Side-chain swaps in a minibinder against glutamate 5-kinase

The target was glutamate 5-kinase from Enterobacteriaceae.

Target sequence: MSESQTLVVKLGTSVLTGGSRRLNRAHIVELVRQCAQLHAMGHRIVIVTSGAIAAGREHLGYPELPATIASKQLLAAVGQSRLIQLWEQLFSIYGIHVGQMLLTPRRHGRQRTVPQRPRHSARAAG

Starting binder: MELSVEELAKRFVKEFKESVEKGEVFDAEAALPGGGKVRIIIYDDDDDDDDDDEDEEERLYQLFALVFSLIPLLNEDGSSESFTPIVIII

Modelled complex:
Amino acid sequence: MSESQTLVVKLGTSVLTGGSRRLNRAHIVELVRQCAQLHAMGHRIVIVTSGAIAAGREHLGYPELPATIASKQLLAAVGQSRLIQLWEQLFSIYGIHVGQMLLTPRRHGRQRTVPQRPRHSARAAG
Amino acid sequence: MELSVEELAKRFVKEFKESVEKGEVFDAEAALPGGGKVRIIIYDDDDDDDDDDEDEEERLYQLFALVFSLIPLLNEDGSSESFTPIVIII
Repeated sequence: MSESQTLVVKLGTSVLTGGSRRLNRAHIVELVRQCAQLHAMGHRIVIVTSGAIAAGREHLGYPELPATIASKQLLAAVGQSRLIQLWEQLFSIYGIHVGQMLLTPRRHGRQRTVPQRPRHSARAAG
Repeated sequence: MELSVEELAKRFVKEFKESVEKGEVFDAEAALPGGGKVRIIIYDDDDDDDDDDEDEEERLYQLFALVFSLIPLLNEDGSSESFTPIVIII
């Protein structure tokens, strides 16, 4: 019976951008290459990725937006699509299709002194 | 006694903090309660400049707990997609 192993690789925004304002595709290409090798060995791969806001900014050409949660949500929505497309395209080089899952971690970010009124105040404060 | 998802998550938070203190890439394994192994690798990235003073330990716990609870669900049926790579956007 072969041993089942799941490999979870978590990537923060700084790793994805290499410290710049755009995605560092060379880093991502190399990671996908290594994941594809492990996948070919029978391992399950789970990639936990951030960087949607950075990807959204890059895709939209670095628009000047107000520093609000709504702006970040817009950028993240655009960037999420961009990130998934990138991961799918890179894995497809190896004939590997990927599934996707969009998760928004629960925010406990409290308004310390009513700095902004994001939509989360439309629900009871948690 | 079996380790629960919560106990595994607490253990991994502790191990992650130790790896950060040593300046090492986090790379640890655990056996899942339902069988199989999971290996979690977190590349040490520079912290994003999020001004949130939120307890990073709690955020890490929630991440690990999510991962450990999610993997059995992806494997629940053992059908065709159990080996498909999954990209989780957070």

All structures and effects described here were predicted by a structural model and have not been verified by experiment.

The first mutant carried D48N and S82Y. Binder loop residue D48 had hydrogen-bonded to target T13, and the backbone of helical S82 to target R44. In a word, the predicted effect was neutral. Neither new residue kept a steady contact, suggesting that those bonds mattered little. The starting binder remained the reference, the design each mutant had to beat.

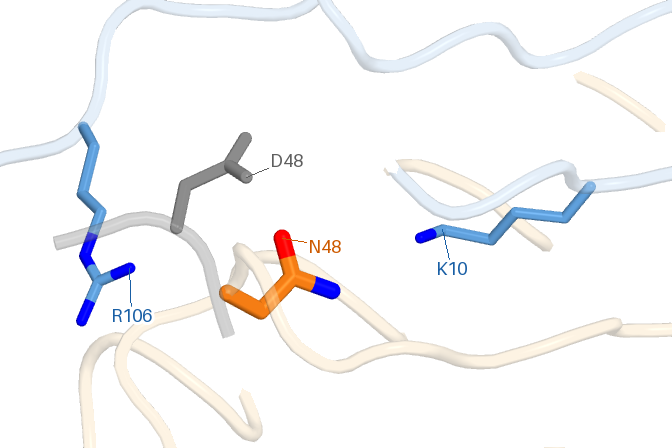
D48N near target K10 and R106, with the old binder overlaid on the new pose: old side chain gray, new one orange, target residues blue. Only one of the repeated predictions is pictured each time, with dashes for its possible hydrogen bonds; a bond that most other predictions lack is treated as absent in the text.

D45E and D47S changed acidic loop residues that had no lasting hold on the target. Following these swaps, the modeled complex was about equally stable. Binder E45 grazed target S14 and binder S47 stayed free. A new salt bridge from binder D44 to target K10 brought no clear benefit, and neither swap was kept.

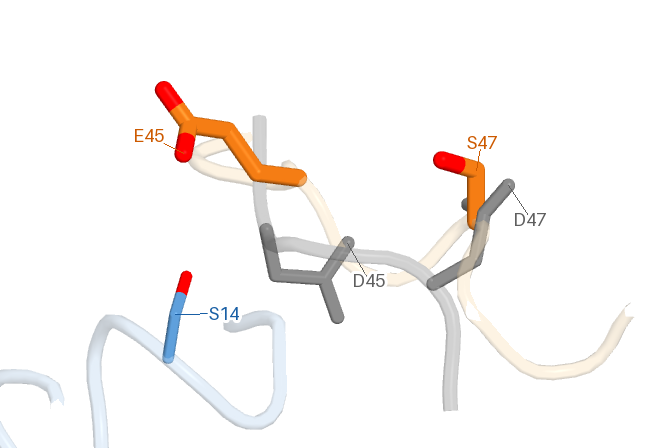
D45E and D47S with target S14, the old binder overlaid on the new pose.

I86M altered the binder's last strand, where I86 paired its backbone with target I45 and I47 and leaned on G99. The mutant's predicted affinity came out about even with the reference. Methionine preserved the pairing and also reached target V46 and Q100, so one hydrophobic side chain apparently served as well as the other. The reference stood.

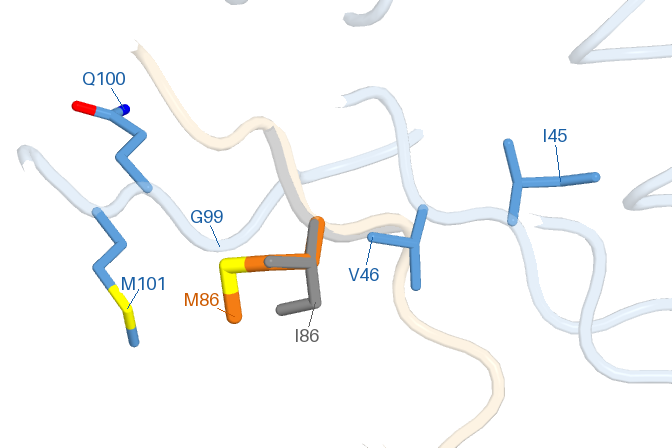
I86M with target I45, V46, G99, Q100 and M101.

D48A removed the binder group that bonded to target T13, while L74F enlarged a helix residue that brushed target R44 and M101. Modeling suggested that the binder roughly retained its affinity. Alanine made no steady contact, again implying that the T13 bond was dispensable, and phenylalanine only skimmed R44. Both swaps were left behind.

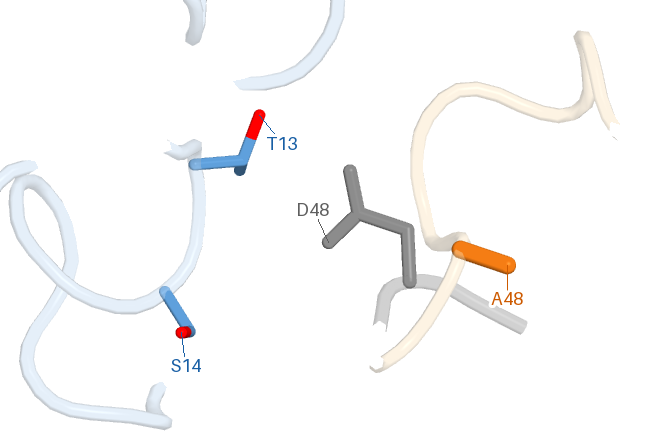
D48A with target T13 and S14.

Next came R39E and D44Q. Binder R39 paired its strand backbone with target T6 and V8 and lay against L7, while binder D44 grazed target V15 from the loop. Summed up, the prediction was far worse. The model could not place the mutant with confidence, so there were no contacts to interpret. Reversing a charge on a pairing strand may have been disruptive, but D44Q could also have been responsible. The pair was rejected.

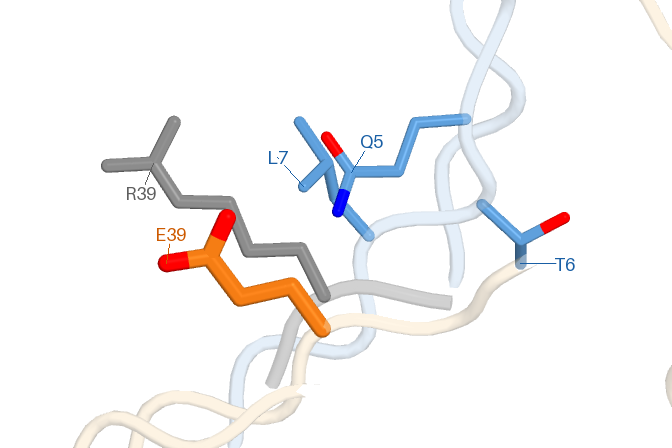
R39E with target Q5, T6 and L7.

K37R and Y43L flanked that same strand. Binder K37 had formed a salt bridge with target E3, and binder Y43 had rested on target V9 and L11. Following the swaps, the complex was predicted to be more stable. The binder repositioned, with R37 pairing its backbone with target T6, and L43 keeping the hydrophobic contacts while adding backbone bonding to target K10. More extensive strand pairing probably helped, though neither swap could be credited alone. This mutant became the reference.

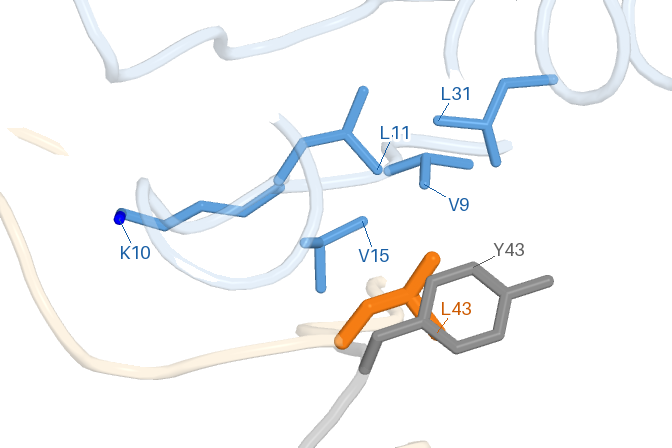
Y43L with target V9, K10, L11, V15 and L31.

D52N removed a charge from a binder loop position without a steady partner. Its computed affinity came out about level with the reference. The asparagine found no partner either, as might be expected away from the interface, and was not retained.

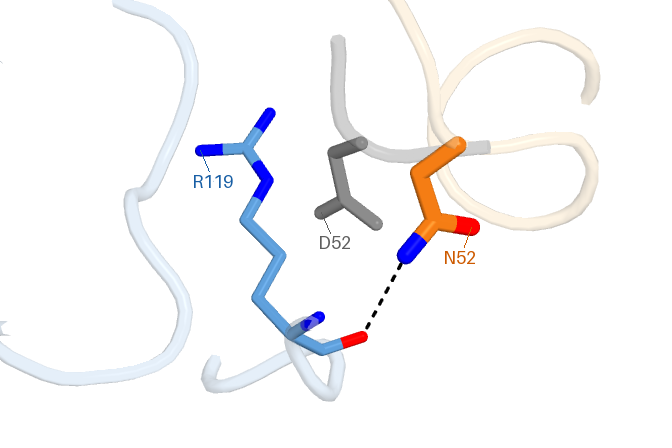
D52N with target R119, the old binder overlaid on the new pose.

V38N and I88W changed both interface strands. Binder V38 lightly touched target Q5, T6 and V8, while binder I88 nestled against target I47, I84 and W87 and paired with G99 and M101. Modeling suggested that the binder lost much of its affinity. No reliable binding arrangement emerged. Tryptophan may have been too large for that hydrophobic site, or asparagine, a poor strand former, may have unsettled the other strand. Both were discarded.

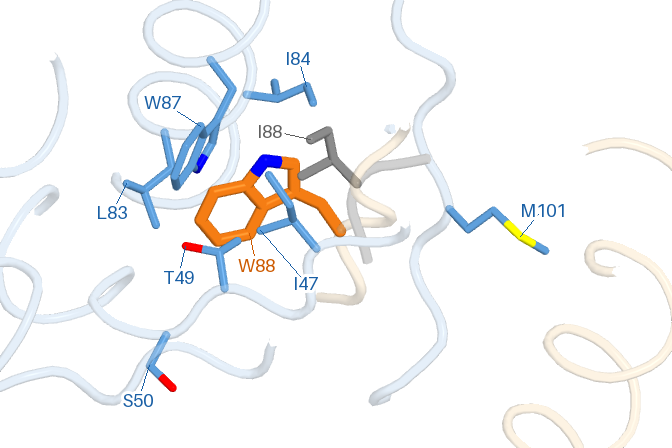
I88W overlaid on the earlier design's pose, with target I47, T49, S50, L83, I84, W87 and M101.

T84I changed the start of the last strand, where the threonine's backbone hydrogen-bonded to target H39. In a word, the predicted result was better. Isoleucine settled among target H39, I45, I47, F91 and I96, and its backbone paired with H97 and G99 as the strand shifted register, meaning that its residues took new partners. Filling this largely hydrophobic pocket with a nonpolar, strand-favoring side chain likely explained the gain. T84I joined the reference.

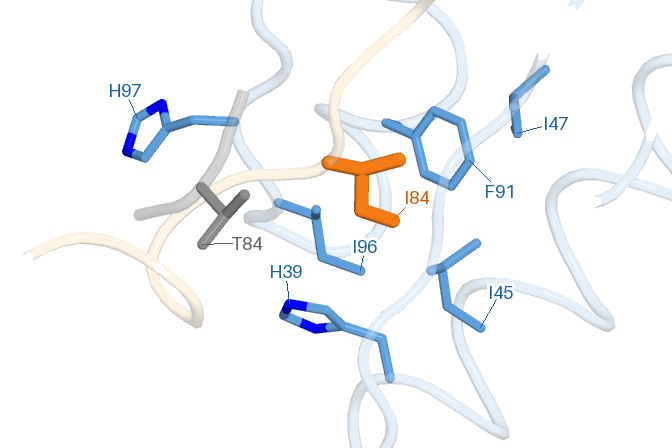
T84I with target H39, I45, I47, F91, I96 and H97, the old binder overlaid on the new pose.

L74V and I84V shortened binder L74, which skimmed target V46 and M101, and binder I84, which occupied that pocket. Following these swaps, the modeled complex was less stable. Binder V74 lost touch with the target, and V84 contacted only target V98, as the strand slipped and binder P85 moved against target H39 and I45. Valine, like the similarly sized threonine, may have been too small to anchor the strand, although L74V could have contributed. Neither was adopted.

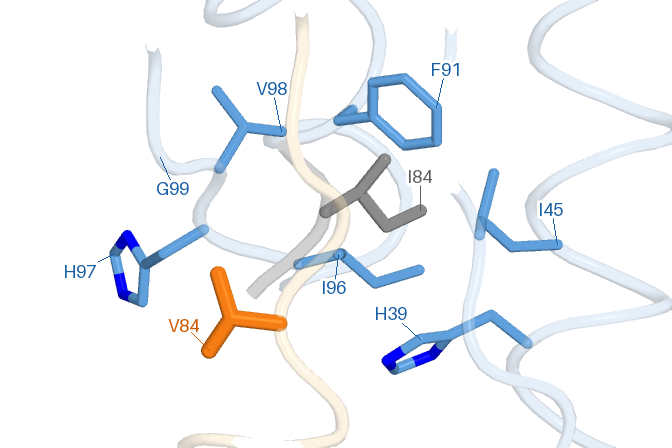
I84V with target H39, I45, F91, I96, H97, V98 and G99.

L70V and F83E replaced a binder helix residue lying on target M101 and a binder loop residue lying on target H97 and G99. Against the reference, predicted affinity came out behind. Valine still reached M101, but glutamate made no steady contact, and the binder shifted so that its I84 backbone bonded to target H39. The aromatic ring may have helped hold the strand in register, though its loss was not tested alone. The reference was unchanged.

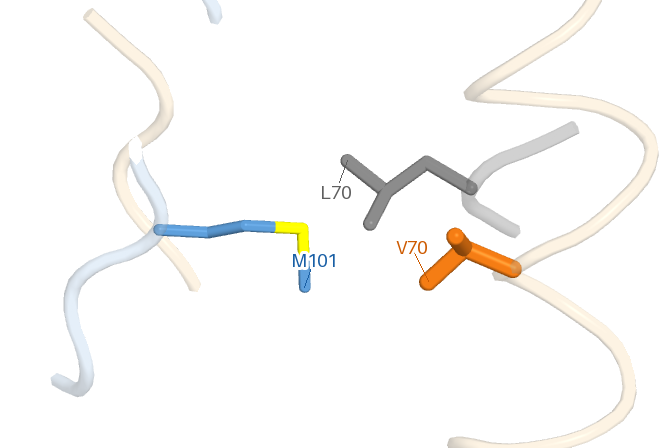
L70V with target M101.

L66Q and P85L followed. Binder helix residue L66 touched target L103, and binder strand residue P85 touched target V46 and paired with I47. Modeling suggested that the binder gained affinity. Glutamine kept the L103 contact, while leucine paired with both I45 and I47 and spread across target V46, G99, Q100 and M101. Unlike proline, leucine has a backbone NH to donate, which plausibly completed the pairing. However, binder Q62 and L63 also gained contact with target P105, so the credit could not be assigned. Both swaps entered the reference.

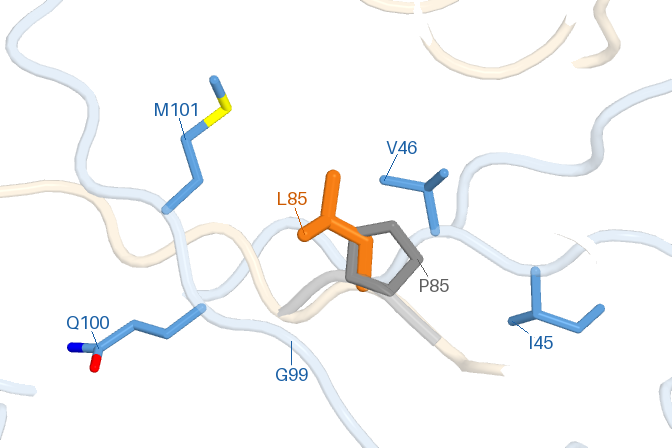
P85L with target I45, V46, G99, Q100 and M101.

I42V trimmed a binder strand residue that lay against target K10. If one word had to describe the prediction, it was neutral. Valine maintained the contact, so the extra carbon seemed unnecessary. The reference kept isoleucine.

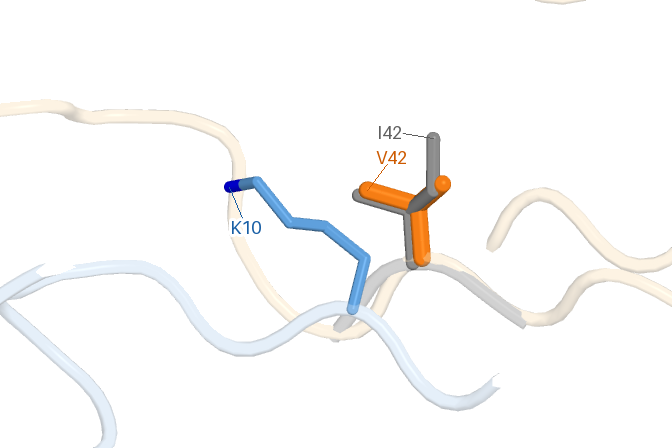
I42V with target K10.

L8F and F83R changed binder L8, a first-helix residue with no regular target contact, and binder F83, which covered target H97, V98 and G99. Following the swaps, the complex was predicted to be far less stable. Arginine touched only H97, and binder E81 lost its salt bridge to target R44. Together with F83E, this hinted that either charge was unwelcome here, although L8F might have disturbed the binder's own fold. Both swaps were dropped.

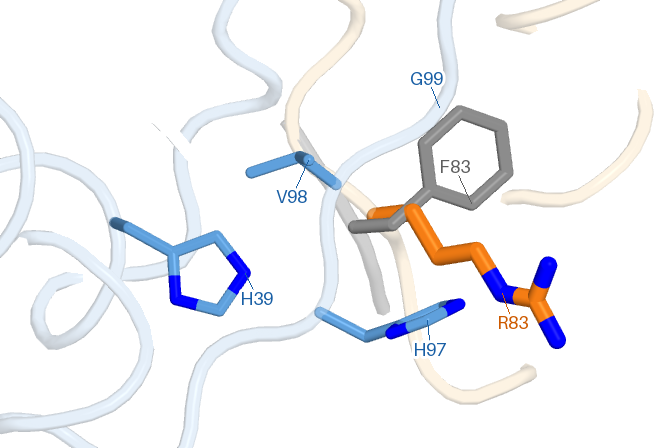
F83R with target H39, H97, V98 and G99.

S69Q altered a binder helix position clear of the target, and I89P a strand residue that touched target K10, V48, T49 and P105 and paired with T49. The mutant's computed affinity fell behind the reference. Glutamine remained unengaged, while proline kept only V48 and lost the pairing. Proline's missing NH was the likelier cause, though it was not isolated. The reference held.

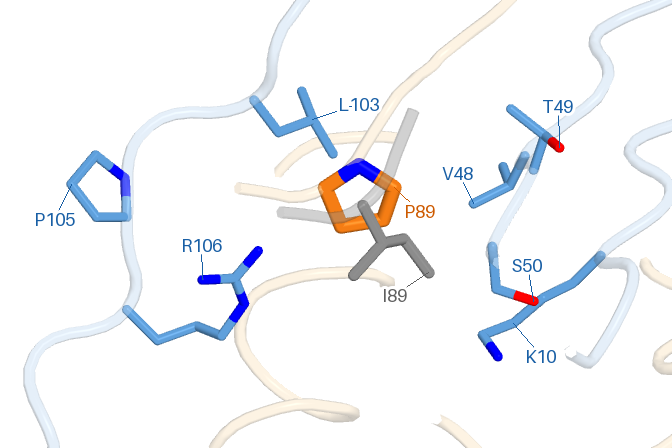
I89P with target K10, V48, T49, S50, L103, P105 and R106.

S82P and I88F replaced binder S82, which brushed target H39 and H97, and binder I88, which now touched target Q80 and L102 and paired with M101 and L103. Modeling suggested that the binder lost affinity. Proline rested against H39, and phenylalanine kept the pairing while also reaching target T49, L83 and I84. These added contacts did not explain the decline, though binder Q62 and L63 did lose target P105. The mutant was set aside.

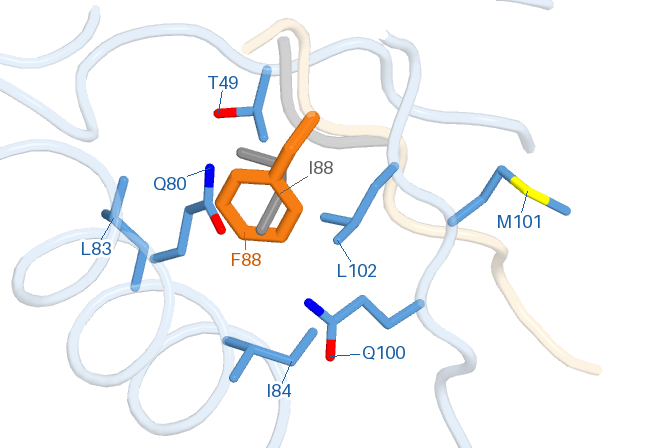
I88F with target T49, Q80, L83, I84, Q100, M101 and L102.

The best design therefore carried K37R, Y43L, L66Q, T84I and P85L. It was predicted to bind far better than the start, with a confidently modeled interface.

Final binder: MELSVEELAKRFVKEFKESVEKGEVFDAEAALPGGGRVRIIILDDDDDDDDDDEDEEERLYQLFAQVFSLIPLLNEDGSSESFILIVIII

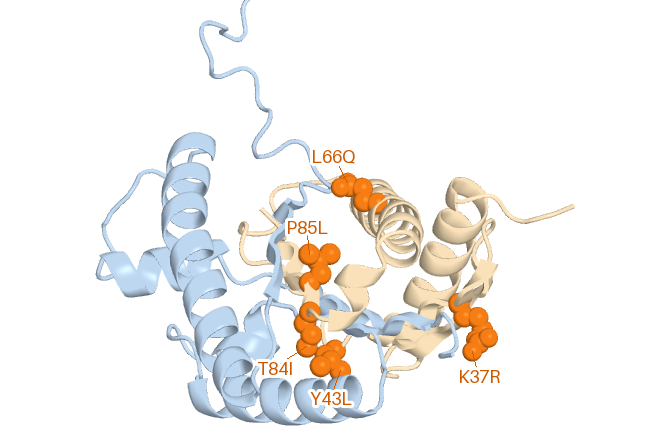
The whole final complex, with the target pale blue, the binder pale orange and side chains that differ from the start as orange spheres.

For this target, the predictions favored a binder that paired backbones with its exposed strands. Binder residues 37 to 43 ran along target S4 to K10, with arginines at 37 and 39 and hydrophobic side chains from 40 to 43. Binder residues 84 to 90 lay between target I45 to T49 and H97 to L103. The clearest preference was isoleucine at binder position 84, filling the pocket by target F91 and I96. The favored design surrounded it with phenylalanine at 83, leucine at 85 and branched aliphatic residues from 86 to 90. A binder helix covered target M101, L103 and P105, while the acidic loop met target K10, T13 and S14 and tolerated several swaps in earlier designs.

The predictions argued against a smaller residue at binder position 84. Less certainly, because these came paired with other swaps, they disfavored proline within the last strand, charge at 83, aromatic bulk at 88, asparagine at 38 and glutamate at 39.